Mutations in a nanobody modelled against a single-stranded DNA-binding protein

The surface covered by the binder lay almost entirely on the β-strands of the single-stranded DNA-binding protein from Adonisia turfae, where aromatic, aliphatic, polar and charged side chains sat close together. All structures and outcomes described here were computed predictions, and none was measured in a laboratory.

Target sequence: MMNQPNKRTHLIATNNTVILIGNLGDDPKTYVKNGNIFVRLSLATTDSYKDAETGAWMKRKPIWHTVFINSKSVQEYALRFKKGDRIKVTASMSYRRSTISAKGYAQTFTEAVITASRIEDASIPKAQNDAQDIA

Starting nanobody sequence: EVQLVESGGGLVQAGGSLRLFCAASGFTFSNSFMAWLRQAPGKRREWVALITSGGNKYYADSVKDRFTISRDNAKNTVSLQMNSLKPEDTAIYFCARLDDGGIDLWGQGTQVTVSS

Residues were numbered sequentially along each chain, without an antibody numbering scheme. Each candidate was made from the running best and compared with it. The starting design, which first held that place, could not be positioned on the target with confidence.

The first candidate, D100Y in the binder's CDR3, gave a predicted loss. It exchanged a small acid for a large aromatic ring, but neither version had a dependable pose, so no contact could account for the difference.

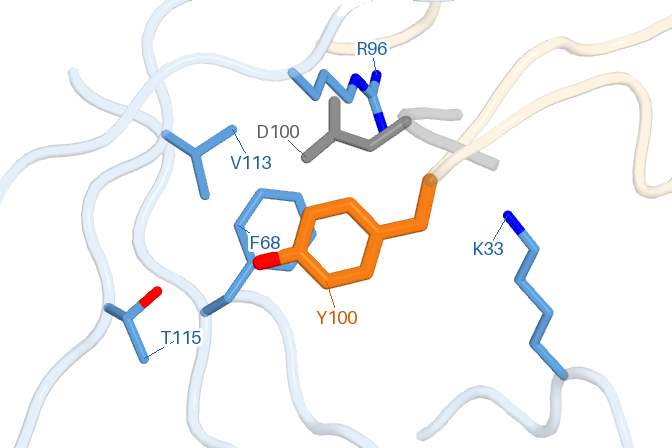
D100Y near target K33, F68, R96 and V113, with the old binder laid onto the new pose, the old side chain gray, the new one orange and target residues blue. Dashes in these pictures mark polar contacts in a single prediction; the text counts only contacts that most of the models share.

F33D in CDR1, together with L98I in CDR3, was predicted to impair binding. One mutation replaced a ring with a charge and the other moved the branch point of a hydrophobic side chain. The placement remained uncertain, leaving the loss unexplained, and the starting design was kept.

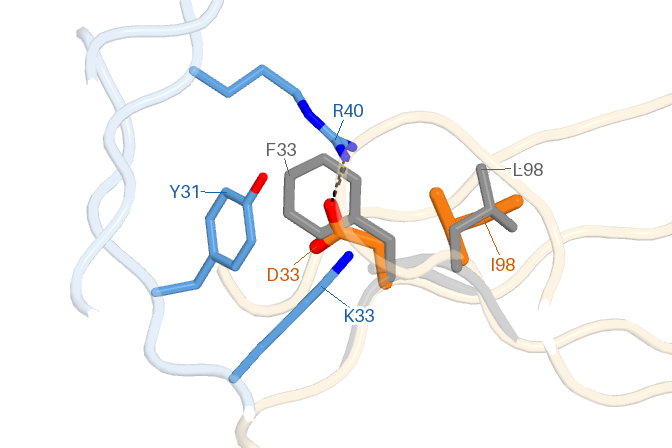
F33D and L98I with target Y31, K33 and R40, the old binder laid onto the new pose.

With S32D in CDR1, S53Y in CDR2 and D99N in CDR3, the modelled interaction became much stronger. A defined pose emerged, in which binder D32 formed a salt bridge with target K33 and binder N99 made a backbone hydrogen bond to target S98. Binder Y53 lay against target T66, F68 and E111, made a backbone hydrogen bond to target R40 and hydrogen-bonded to the backbone of target A112. An acid beside a lysine and a ring able to cover several strand residues both plausibly helped, although their contributions could not be separated. All three mutations were carried into the new running best.

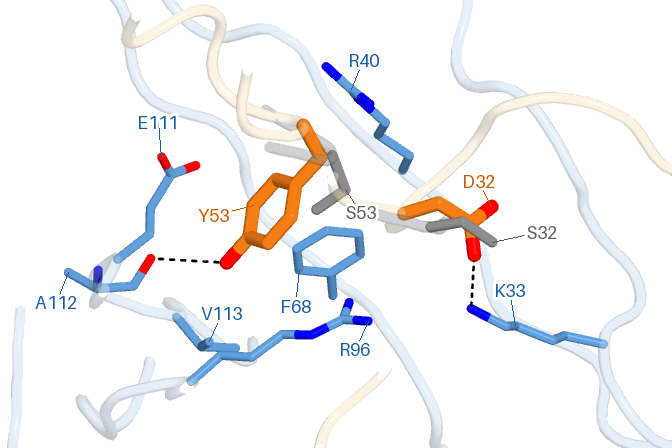
S53Y and S32D with target residues including K33, R40, F68, E111 and A112.

The CDR1 pair T28A and F29V produced a predicted gain. Binder A28 rested on target Y31 as the threonine had, while V29 made no consistent contact where the phenylalanine had only grazed that tyrosine. More changed next door. Binder N31 gave up a hydrogen bond to target K33 and contact with F68, gaining contact with target Y31 and a hydrogen bond to R40. Binder D32 added a salt bridge with target R96, and binder S30 lost contact with target Y31. The smaller side chains may have let the loop settle differently, and this candidate became the running best.

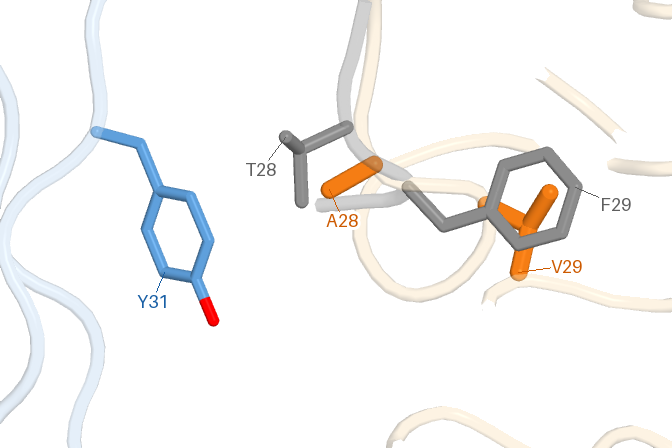
T28A and F29V beside target Y31.

A large predicted loss followed from N31D, Y53S and L98I, one in each CDR. Binder N31 had touched target Y31 and F38 and hydrogen-bonded to R40 and R96. Binder Y53 had covered target T66, F68, R96 and E111, and binder L98 had lain against target S98 and I100. The candidate had no reliable pose. Removal of the broad ring was a plausible cause, but the other two mutations also altered interface residues.

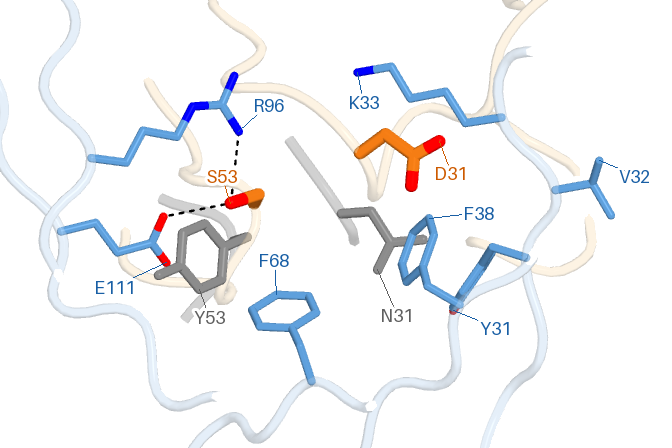
Y53S and N31D with target residues including Y31, F38, F68, R96 and E111.

Combining Y53A and Y58R in CDR2 with D100S in CDR3 made the modelled interaction much weaker. These mutations removed the ring at binder position 53, the ring that binder Y58 had set against target F109, and the acid through which binder D100 had paired with target R96. No trustworthy placement remained, and the loss could not be assigned to any one change.

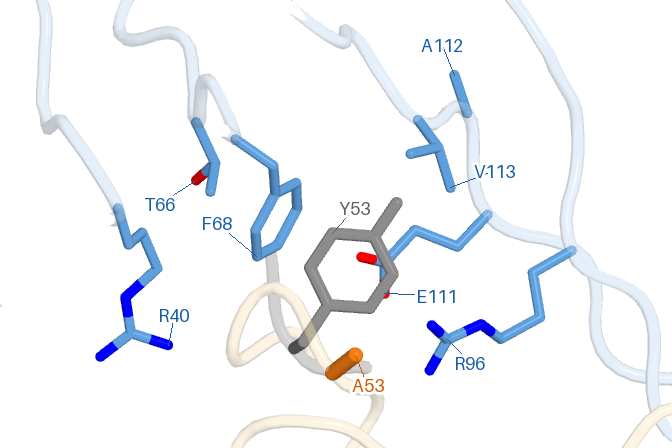
Y53A with target residues including R40, T66, F68, R96 and E111.

Y53F alone was predicted to improve binding. Binder F53 kept the backbone hydrogen bond to target R40 and the contacts with T66, F68, R96 and E111. It lost the hydrogen bond to the backbone of target A112 and gained contact with V113. This suggested that the site valued the ring more than the hydroxyl, whose bond may not have repaid the cost of burying a polar group. The mutation was carried forward in the running best.

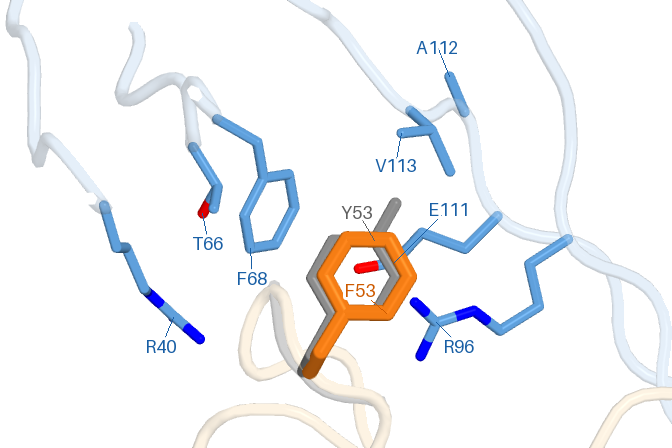
Y53F among target R40, T66, F68, R96, E111, A112 and V113.

F33Y in CDR1 resulted in a large predicted loss. Binder F33 had sat against target S98, F109 and E111, whereas the tyrosine version could not be placed with confidence. Since only a hydroxyl had been added, the site probably lacked either room or a suitable partner for it.

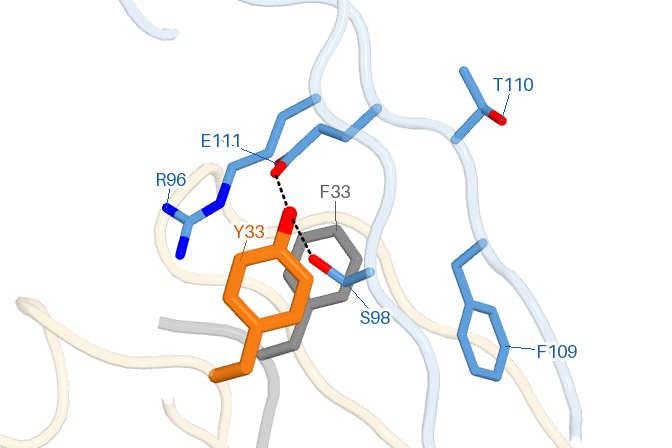
F33Y with target R96, S98, F109, T110 and E111.

The modelled interaction weakened sharply with F53N. The phenylalanine had spanned target T66, F68, R96, E111 and V113, and the asparagine left no dependable pose. A short polar amide presumably could not replace that broad nonpolar face, an inference also consistent with the candidates carrying serine or alanine there.

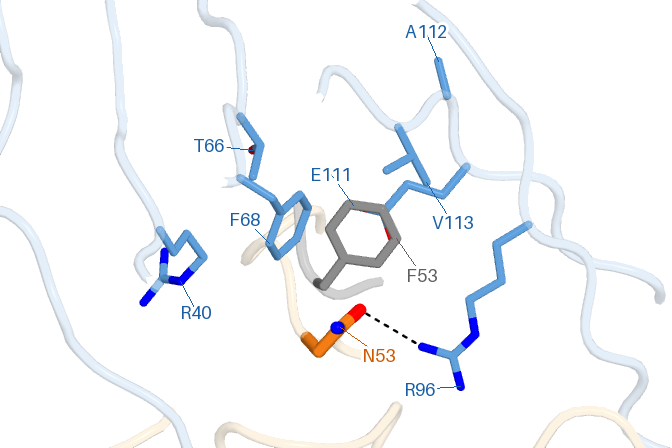
F53N with target residues including T66, F68, R96, E111 and V113.

N31S, F53Y and N99R together were predicted to impair binding severely. Serine shortened the binder side chain that had reached target Y31, F38 and R40. Arginine introduced bulk and positive charge where binder N99 had made a backbone hydrogen bond to target S98. The pose became uncertain. Tyrosine at binder position 53 had supported a defined pose earlier, so the other two mutations were the likelier causes, though neither was isolated.

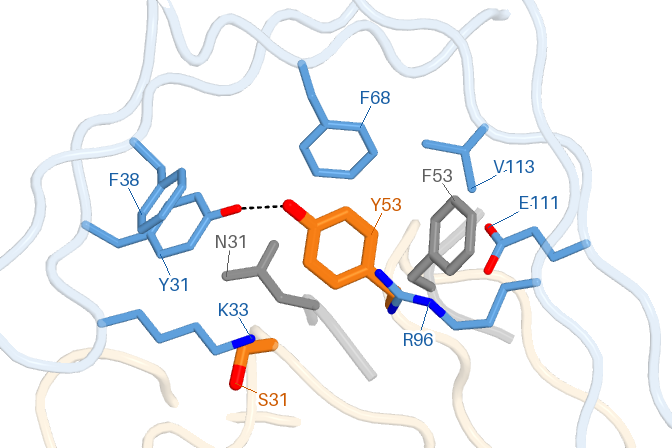
F53Y and N31S with target residues including Y31, F38, F68, R96 and V113.

For L50A in CDR2 with L98M and I103L in CDR3, the result was a large predicted loss. Binder A50 still touched target F109, and binder L103 still touched target I100. Binder M98 kept contact with target I100 but traded S98 for F109. These modest shifts did not explain the size of the loss, although a less snug fit around the two hydrophobic target residues was possible.

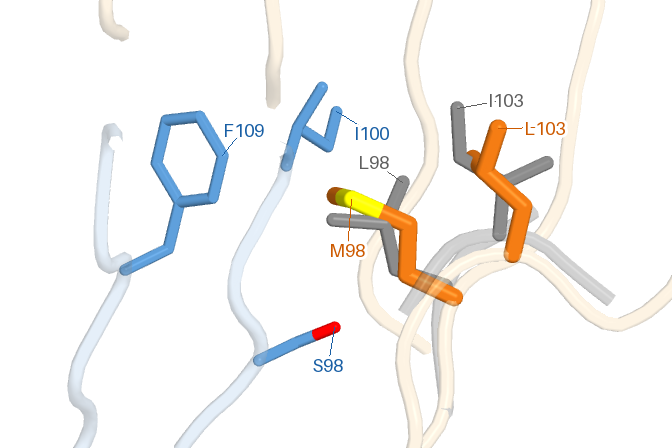
L98M and I103L with target S98, I100 and F109.

Y58I in CDR2 and N99S in CDR3 left the modelled interaction far weaker. Binder Y58 had rested on target F109 and binder N99 had bonded through the backbone to target S98, but the candidate had no reliable placement. Isoleucine may have been a poor substitute for contact between two rings. Serine could in principle have kept a backbone bond, so any effect it had may have come through loop shape.

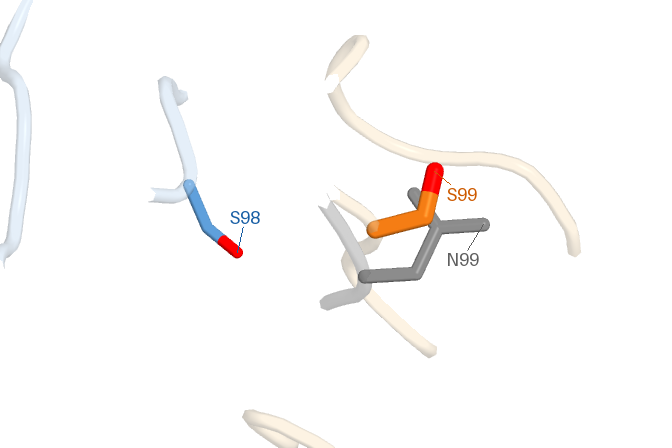
N99S beside target S98.

The candidate bearing F33S and L98M showed a large predicted loss. Binder F33 had contacted target S98, F109 and E111, with binder L98 nearby on target S98 and I100, and the pose did not hold without them. Methionine at binder position 98 had been compatible with a defined pose in another candidate, which pointed tentatively to the missing ring.

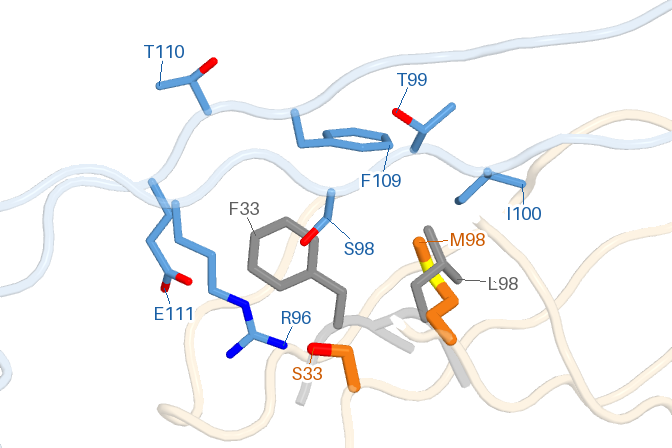
L98M and F33S with target residues including S98, I100, F109 and E111.

A28V and A35L in CDR1, with T52N in CDR2, were predicted to impair binding greatly. Binder A28 had touched target Y31, binder A35 had only brushed target I100, and binder T52 had both contacted and hydrogen-bonded to target E111. The candidate could not be confidently positioned. Crowding from the larger hydrophobic side chains and altered bonding to the glutamate were both possible causes.

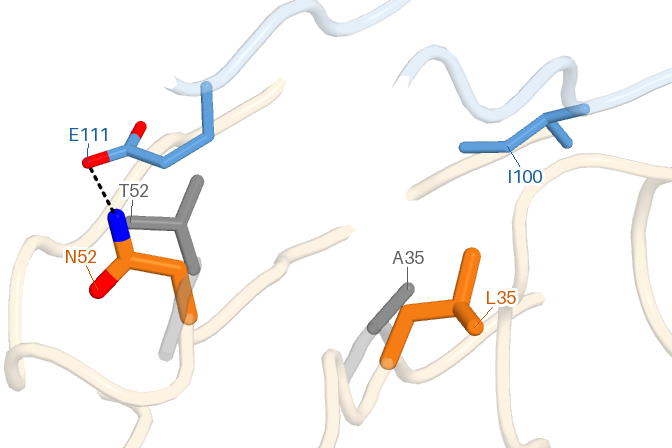
T52N and A35L with target I100 and E111.

Three CDR2 mutations, L50H, G54L and Y58F, made the modelled interaction much weaker. Binder L50 and Y58 had both lain on target F109, and binder G54 had made a backbone hydrogen bond to target E111. No dependable pose remained. Histidine brought polarity to a hydrophobic contact, and leucine may have strained or crowded a turn suited to glycine. The effect of removing the tyrosine hydroxyl could not be judged separately.

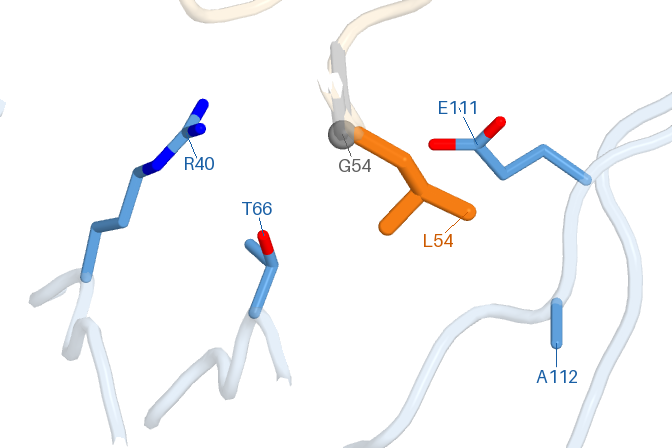
G54L with target R40, T66, E111 and A112, the variant laid onto the earlier design's pose.

N31K on its own brought a large predicted loss. Binder K31 touched target K33 and F38, but lacked the asparagine's contact with target Y31, its hydrogen bond to R40 and its backbone hydrogen bond to R96. A long positive side chain was probably ill suited to these basic surroundings. The candidates containing aspartate or serine here had also lost ground, which was consistent with a preference for the neutral amide, although both carried other mutations.

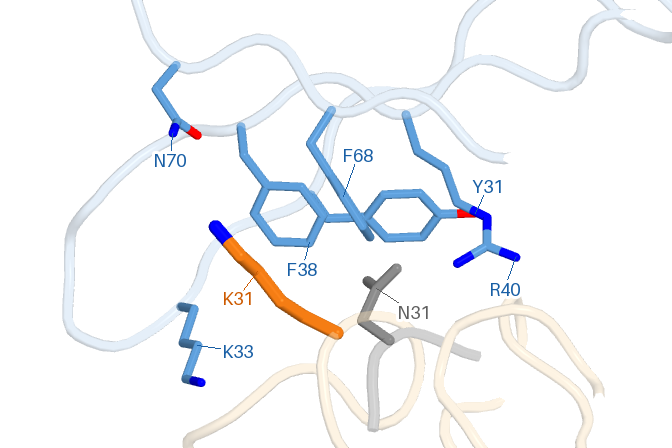
N31K with target residues including Y31, K33, F38 and R40.

The best design overall was the candidate produced by Y53F. It differed from the start by T28A, F29V, S32D, S53F and D99N, had a confidently modelled interface, and represented a large predicted gain.

Final nanobody sequence: EVQLVESGGGLVQAGGSLRLFCAASGFAVSNDFMAWLRQAPGKRREWVALITFGGNKYYADSVKDRFTISRDNAKNTVSLQMNSLKPEDTAIYFCARLNDGGIDLWGQGTQVTVSS

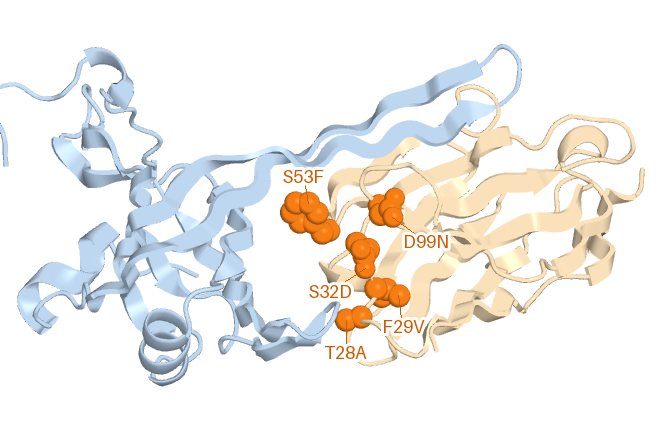
The whole final complex, with the target pale blue, the binder pale orange and the side chains that differ from the start as orange spheres.

The predictions favored phenylalanine at two binder positions: 53, over target T66, F68, R96, E111 and V113, and 33, against target S98, F109 and E111. Beside the basic target residues, they favored asparagine at binder position 31 to bond with target R40 and aspartate at 32 to pair with target K33. The small binder residues A28 and V29, and the neutral N99, belonged to the preferred design but were supported only as parts of combined changes.

The preferred interface also covered target F109 and I100 with the hydrophobic and aromatic binder residues L50, Y58, L98, I103 and framework W47, the last of which hydrogen-bonded to target Y105. Binder T52, N56 and the backbone of G54 supplied hydrogen bonds to target E111. The predictions argued most directly against a hydroxyl on either key ring, especially at binder position 33, against a small polar residue at 53, and against lysine at 31.